The target is the bacterial UPF0235 protein DRG82_04145.

Target sequence: MDKEDEKNSIISVKVVPRSSRNQIVADDSEGVWRLKVTSPPVEGKANKAVRQYLAKCLGIAKGRVEIISGEKAKLKSVRIEGLEQKTVKRLLAEHMVKNPEVRSQNPE

Starting minibinder sequence: SNEEEEELEYKIREYRSMLRDLLNYLERYRDDPEAARARAELMREAKRAKSLAELIELVKRAEEMILRAAAKRAAQ

Predicted structure:
């Protein structure tokens, strides 16, 4: 039980622009989330889309989402104000399950 | 293969750039002696780091220090 840093957290995302819809997908074993956004790969538009979508996924105000590394890159570090690491990971995982990228709908 | 080495080198460059940005971000807490010492140490280690694993570790340490420094400032 870590109390010292529980109020804020930092996550890593790898952004995929020009997607058909906004979507979060777990990417690799290092905990980097793949974040698909509909915006073009223009720096300011992609960053705005990232902040807006993460805020929506987490149920928090956009002002509580800050890109702290990778403003001009696909690989970004994002600070989340007011949610601890465990809570952020849980909410993103729950959102990913409810909104899967590709699913088989037919039984096997 | 050459493609696998090129992909690894690209990842290393990505994480090196991420670490640089995080250490620049950490500079805003230079009035915190713990954060200032950590940044200086991470800068030195970043220059020596050669593997992806090393860079990922340094990124995590930079992120942890940012969170710790921010928590101290919020408690003021």

Every structure described here, and every gain, loss or lack of change in affinity, was computed rather than measured.

## Candidate 1: N24K

The starting design served as the first incumbent. N24K replaced Asn24, a residue on binder helix 1 with no steady target contact. The mutation was predicted to be neutral, and the incumbent stayed. Lys24 did not engage the target either, so its added length and positive charge apparently found no partner.

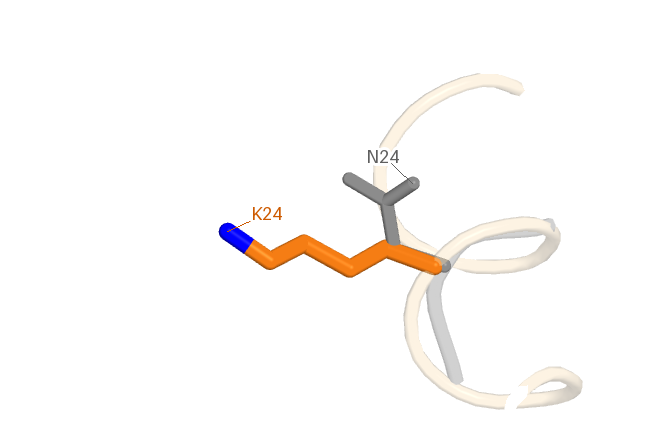
N24K, with no target residue near enough to draw; close-ups show the old side chain in gray, the new in orange and target residues in blue. Each close-up shows one of several predicted models, with close polar atoms joined by dashes; a bond that most other predictions lack is treated as absent in the text.

## Candidate 2: Y25S, R28K, L67N

On binder helix 1, Tyr25 lay against target Glu66 and Ile68 and hydrogen-bonded to Glu66, which also formed a salt bridge with binder Arg28. On helix 3, Leu67 covered target Asn8, Ser9 and Ile10. With Y25S, R28K and L67N together, predicted affinity decreased sharply.

Ser25 hydrogen-bonded to the backbone of target Ile68, while Lys28 had no lasting contact. Asn67 still touched target Asn8 and Ile10 and hydrogen-bonded to the Asn8 backbone and Arg79, but binder Ile66 lost Ile10. The new polar bonds probably could not repay the lost packing and the release of Glu66.

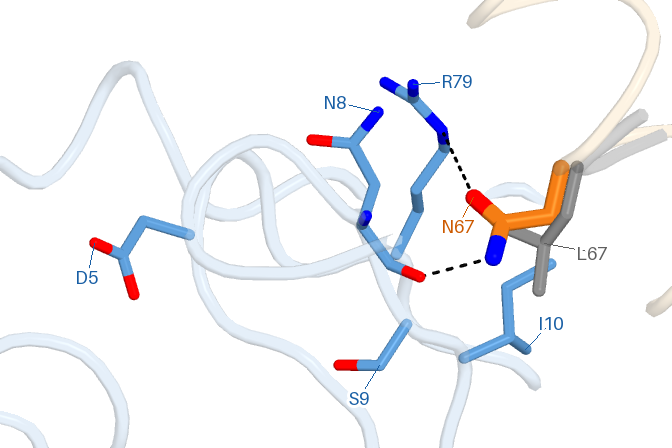
L67N beside target Asn8, Ser9, Ile10 and Arg79.

## Candidate 3: L22N

L22N placed an amide where the binder's helix 1 leucine had rested on target Ile68 and Ser69. The predicted effect was strongly negative. Asn22 made hydrogen bonds to target Ser69 and Ser77 but no longer packed against Ile68. A polar group must shed water to enter an interface, so such bonds may return less than the nonpolar contact they replace.

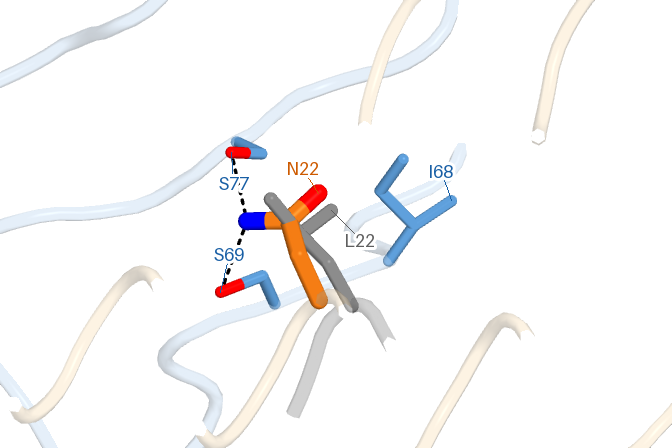
L22N with target Ile68, Ser69 and Ser77.

## Candidate 4: L22F, K60M, E63D

L22F enlarged the binder residue lying on target Ile68 and Ser69. On helix 3, K60M changed a lysine that grazed target Glu30, and E63D shortened a glutamate that touched target Ile10 and hydrogen-bonded to Ser77. The set was predicted to be highly deleterious.

No reliable binding arrangement emerged, so new contacts could not be read. Crowding by the ring and the shorter reach of aspartate were both possible causes.

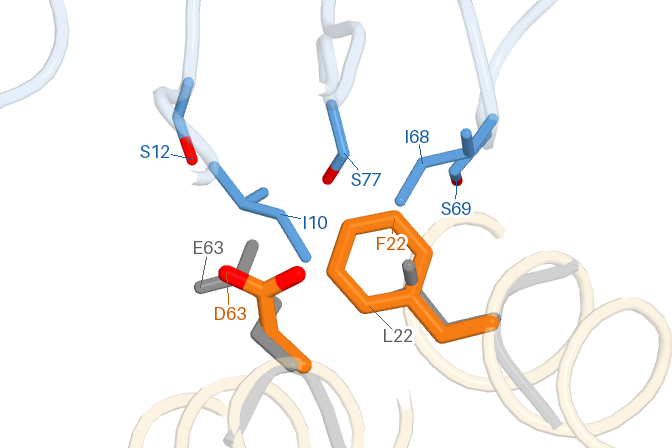
L22F and E63D, overlaid on the incumbent's pose, near target Ile10, Ile68, Ser69 and Ser77.

## Candidate 5: I56V

I56V removed a methyl group from binder Ile56, on helix 3, which only brushed target Glu30. Predicted affinity was essentially unchanged, and the incumbent was retained. Val56 brushed the same glutamate, and binder Met18 lost its contact with target Lys76. A nonpolar side chain at the edge of an acidic group probably contributed little at either size.

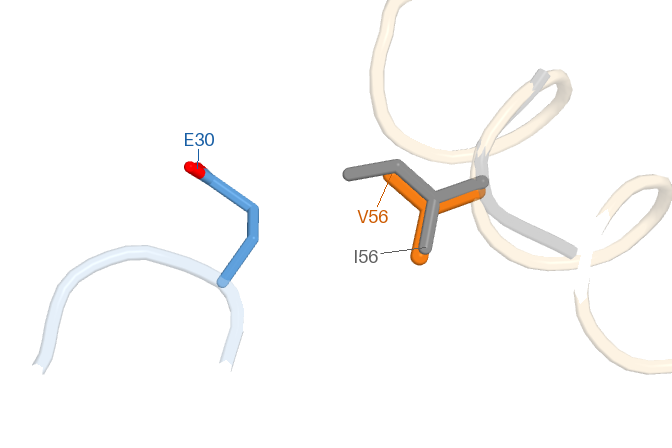
I56V next to target Glu30.

## Candidate 6: Y25W, R68E, A71Q

Y25W exchanged the binder tyrosine that contacted target Glu66 and Ile68 for a larger aromatic residue. R68E and A71Q altered helix 3 positions with no persistent target contact. The combination was expected to hurt binding.

Trp25 kept the packing but lacked the hydrogen bond to Glu66, and binder Arg28 lost its salt bridge to that residue. Binder Glu68 and Gln71 remained unengaged. The lost polar bonds offered the likeliest explanation, although indirect effects of the helix 3 mutations were possible.

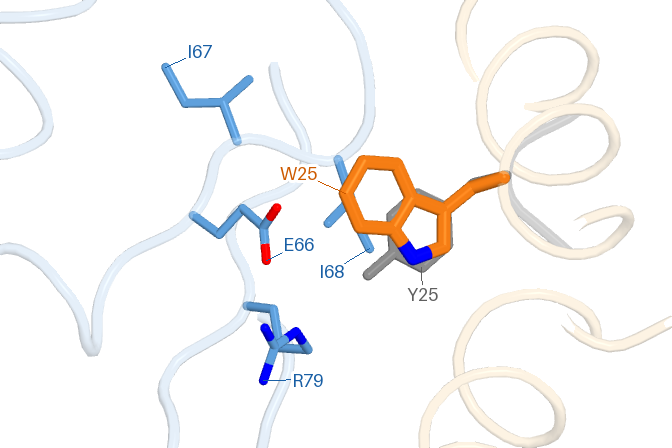
Y25W beside target Glu66, Ile67, Ile68 and Arg79.

## Candidate 7: E63R

E63R reversed the charge of binder Glu63, which lay on target Ile10 and hydrogen-bonded to Ser77. The predicted effect was negligible, so the mutation was not kept.

Arg63 preserved both interactions and added a hydrogen bond to target Ser12, while binder Met18 lost its backbone hydrogen bond to target Ser69 and its contact with Lys76. Gains and losses may have cancelled. Serine hydroxyls can donate or accept hydrogen bonds, which could explain why either charge was tolerated.

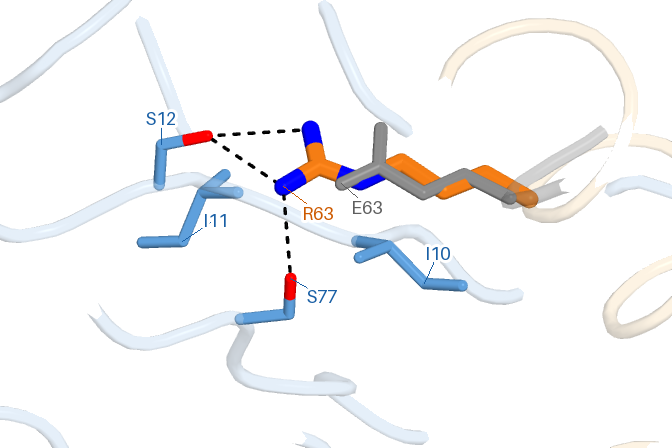
E63R with target Ile10, Ser12 and Ser77.

## Candidate 8: L22S

L22S put a small polar residue in place of the binder leucine that covered target Ile68 and Ser69. Predicted affinity fell steeply. Ser22 scarcely reached Ser69 and left Ile68 altogether, and binder Met18 lost its backbone hydrogen bond to Ser69. Together with L22N, this suggested that the site needed nonpolar bulk, perhaps also to hold neighboring residues against the target.

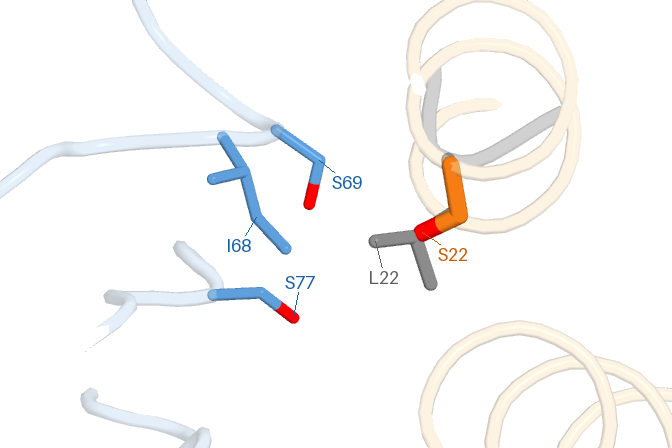
L22S facing target Ile68, Ser69 and Ser77.

## Candidate 9: E14H, I56T, E63K

Binder Glu14, on helix 1, formed a salt bridge with target Lys14 and touched Leu75. Binder Ile56 skimmed target Glu30, and Glu63 contacted target Ile10 and Ser77. Combining E14H, I56T and E63K was expected to hurt binding badly.

Neither His14 nor Thr56 held a target contact. Lys63 stayed on Ile10 without the Ser77 hydrogen bond, and binder Met18 lost target Lys76. Losses on both helices probably added up. Since E63R had been tolerated, positive charge at position 63 was an unlikely explanation by itself.

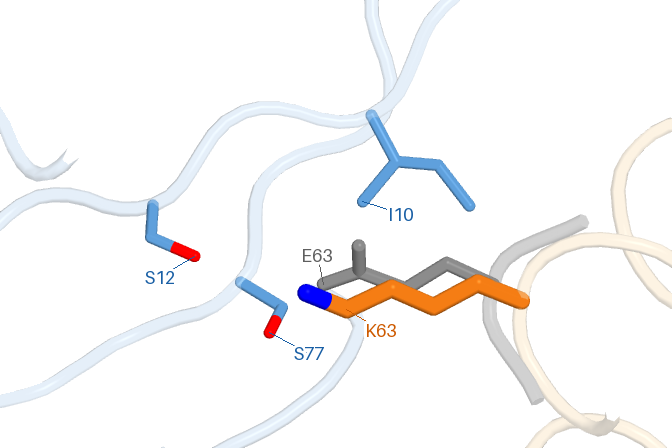
E63K near target Ile10, Ser12 and Ser77.

## Candidate 10: D21H, Y25T, A71K

D21H replaced a binder helix 1 aspartate that touched target Ser69 and hydrogen-bonded to the Gly70 backbone. Y25T removed the ring lying on target Glu66 and Ile68, and A71K changed a residue with no steady contact. The predicted effect was severely negative.

The model could not place this binder with confidence. Disturbing adjacent helical turns that both faced the target was a plausible cause, but no mutation could be singled out.

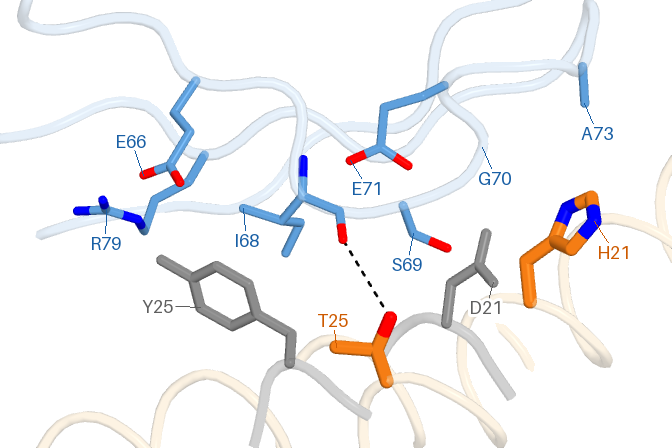
D21H and Y25T near target Glu66, Ile68, Ser69 and Gly70.

## Candidate 11: E14H, L22R, K60P

E14H, L22R and K60P changed the binder residues that contacted target Lys14 and Leu75, rested on Ile68 and Ser69, and grazed Glu30, respectively. Predicted affinity decreased greatly, and the binding geometry was too uncertain to assign contacts. Arginine would bring charge to a site that seemed to favor nonpolar packing, and proline could have distorted helix 3.

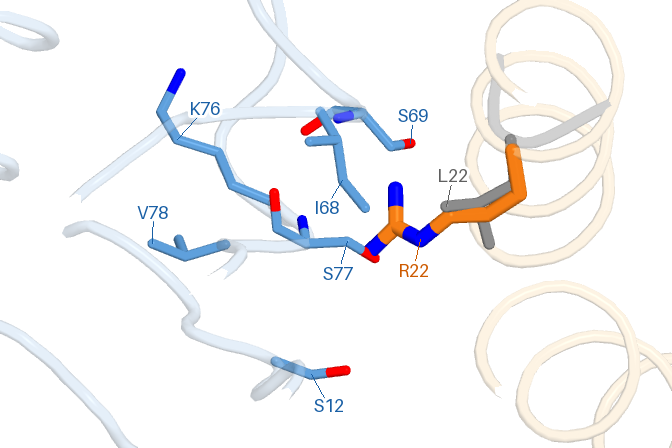
L22R, superimposed on the incumbent's pose, near target Ile68, Ser69 and Ser77.

## Candidate 12: M18T, D21H, L67Q

Binder Met18, on helix 1, lay against target Leu75 and Lys76 and hydrogen-bonded through its backbone to Ser69. Binder Asp21 contacted target Ser69 and Gly70, and Leu67 covered target Asn8, Ser9 and Ile10. M18T, D21H and L67Q were jointly predicted to be deleterious.

Thr18 made only glancing contacts, and His21 kept Ser69 but lost the Gly70 hydrogen bond. Gln67 hydrogen-bonded to Asn8 and still touched Ser9, but left Ile10. Binder Glu63 gained a hydrogen bond to target Ser12. Once again, added polar bonds seemed a poor exchange for nonpolar packing.

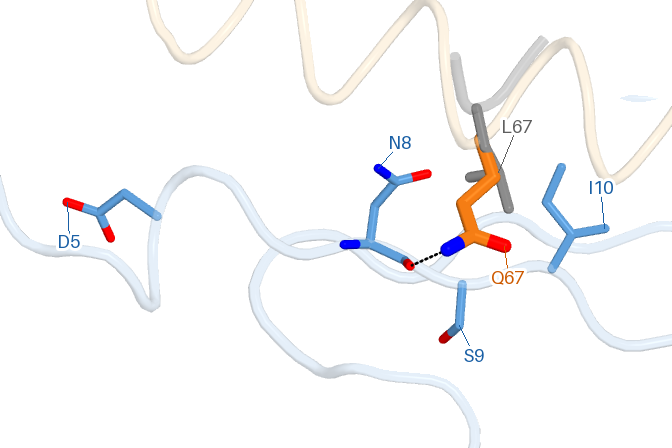
L67Q alongside target Asn8, Ser9 and Ile10.

## Candidate 13: I66L, L67H, R68M

I66L, L67H and R68M changed consecutive residues of binder helix 3. Ile66 and Leu67 both touched target Ile10, Leu67 also reached Asn8 and Ser9, and Arg68 had no regular partner. The predicted effect was large and negative, with no dependable model of the complex. Reshaping the nonpolar cover over Ile10 may have been responsible, though there were no contacts to confirm it.

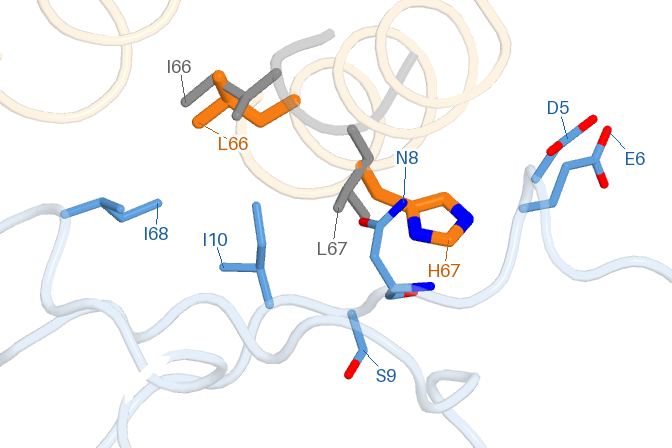
I66L and L67H near target Asn8, Ser9, Ile10 and Ile68.

## Candidate 14: Y15F, Y25D, R68H

Y15F removed the hydroxyl from a binder helix 1 tyrosine resting on target Leu75. Y25D replaced the tyrosine at target Glu66 and Ile68, and R68H altered an unengaged position. This candidate was predicted to be strongly deleterious.

Phe15 shifted to target Glu30 and Val32, binder Lys11 gained contact with Glu30, and binder Glu63 hydrogen-bonded to target Ser12. Asp25 hardly reached Ile68, binder Arg28 lost its salt bridge, and His68 stayed unengaged. Losing the ring and placing an acid near target Glu66 probably outweighed the gains, although Y25D was not tested alone.

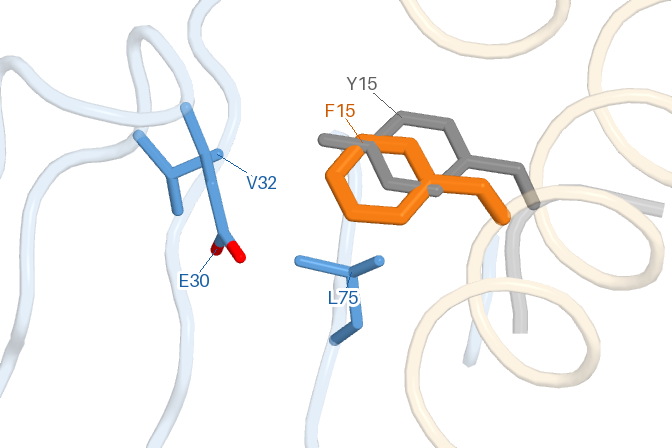
Y15F with target Glu30, Val32 and Leu75.

## Candidate 15: M18Q, D21E, E63L

M18Q made the binder residue at target Ser69, Leu75 and Lys76 more polar. D21E lengthened the aspartate bonded to target Gly70, and E63L removed the carboxylate bonded to target Ser77. Predicted affinity dropped markedly. No trustworthy pose was obtained, leaving the cause unresolved, though leucine's side chain could not have preserved the Ser77 hydrogen bond.

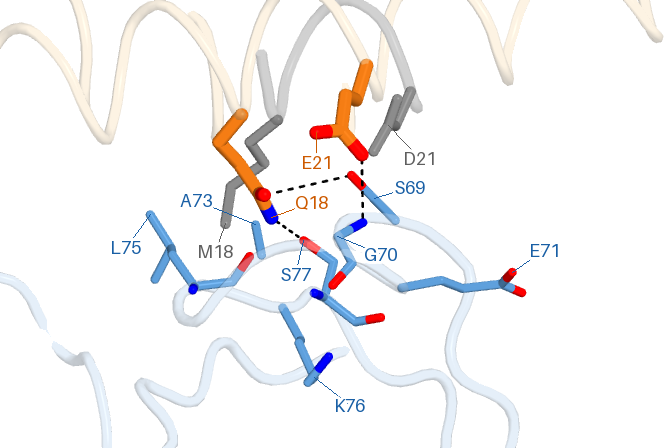
M18Q and D21E near target Ser69, Gly70, Leu75 and Lys76.

## Candidate 16: E27I, I56K, E63H

E27I changed a binder helix 1 residue with no steady contact, I56K the residue brushing target Glu30, and E63H the glutamate at target Ile10 and Ser77. Predicted affinity increased, and this candidate became the incumbent, carrying all three mutations forward.

Lys56 formed a salt bridge with Glu30. His63 kept the Ile10 contact and the Ser77 hydrogen bond while also packing against Ser77. Ile27 made no contact, but binder Met18 now touched target Ser77, and binder Ile66 reached target Ile68. Charge pairing and a closer fit were plausible contributors, though their shares could not be separated.

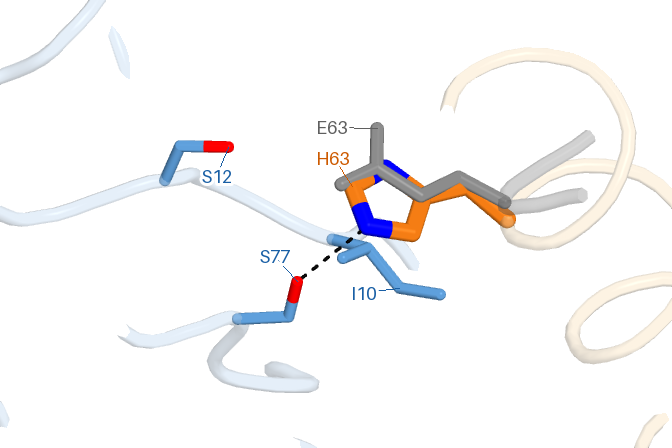
E63H beside target Ile10, Ser12 and Ser77.

## Candidate 17: A70D

A70D introduced an acid on helix 3 of the new incumbent, where Ala70 just grazed target Arg79. The mutation was predicted to be beneficial and was carried forward.

Asp70 formed a salt bridge with Arg79 and a hydrogen bond with target Asn8, while binder Ile66 lost its recent contact with target Ile68. The carboxylate likely helped by engaging polar partners that alanine could not, without replacing a large nonpolar residue.

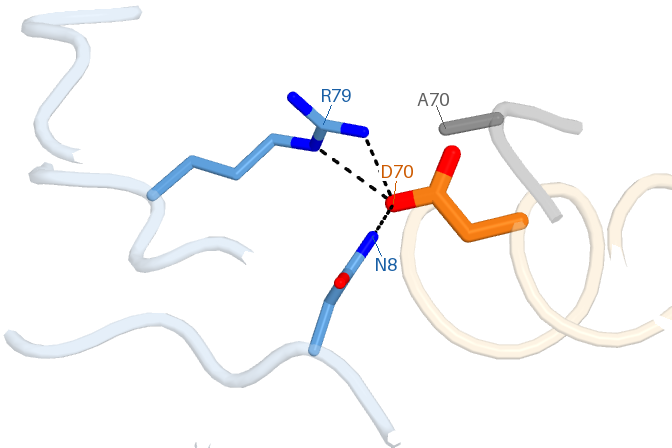
A70D with target Asn8 and Arg79.

## Candidate 18: E14M

E14M removed the charge of binder Glu14, which paired with target Lys14 and lay against Leu75. The predicted effect was neutral, and the incumbent stood. Met14 retained the Leu75 contact without the salt bridge. Either that bridge contributed little or methionine's nonpolar packing made up for it.

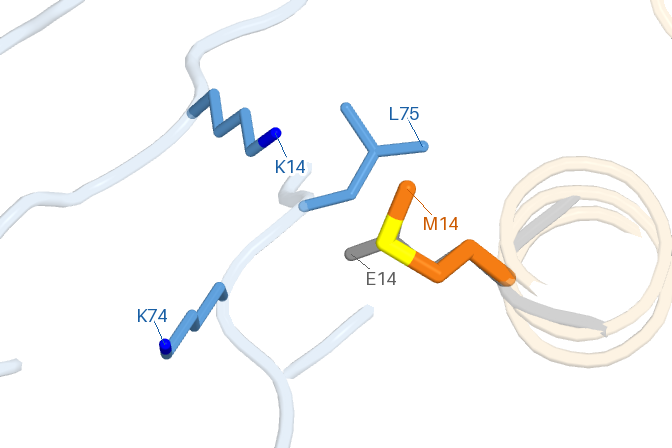
E14M near target Lys14, Lys74 and Leu75.

## The final design

Candidate 17 was the best overall, carrying E27I, I56K, E63H and A70D. Its predicted affinity was far higher than that of the starting design, and its interface was modelled with confidence. That model also showed a salt bridge between the unmutated binder Lys11 and target Glu30.

Final sequence: SNEEEEELEYKIREYRSMLRDLLNYLIRYRDDPEAARARAELMREAKRAKSLAELKELVKRAHEMILRADAKRAAQ

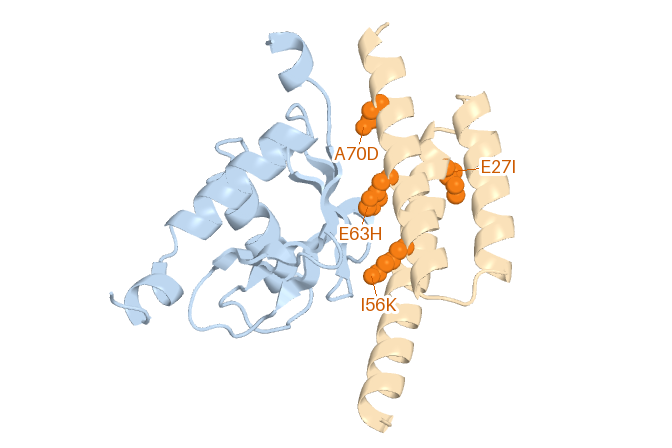
The final complex, with the target in pale blue, the binder in pale orange and side chains that differ from the start as orange spheres.

## What the predictions favored

The predictions favored nonpolar packing on the target's strands. The clearest case was binder Leu22 on target Ile68 and Ser69, where single polar substitutions caused large predicted losses. Combined mutations also argued for keeping binder Met18 on target Leu75, and binder Ile66 and Leu67 on target Ile10. Binder Tyr15 added to the cover over Leu75, though its role was never isolated.

Binder Tyr25 appeared to suit its site by both packing on target Ile68 and hydrogen-bonding to Glu66, supported by binder Arg28. Binder Asp21 supplied a bond to the target Gly70 backbone. Position 63 favored a side chain able to touch target Ile10 and hydrogen-bond to Ser77, as histidine, glutamate and arginine did.

Predicted gains accompanied complementary charges at positions that had hardly reached the target: binder Asp70 opposite target Arg79 and, within a combination, binder Lys56 opposite target Glu30. Binder position 14 accepted either glutamate or methionine against target Leu75. The predictions disfavored shrinking the main packing residues, trading their nonpolar contacts for extra hydrogen bonds, and leaving target Glu66 without its partners.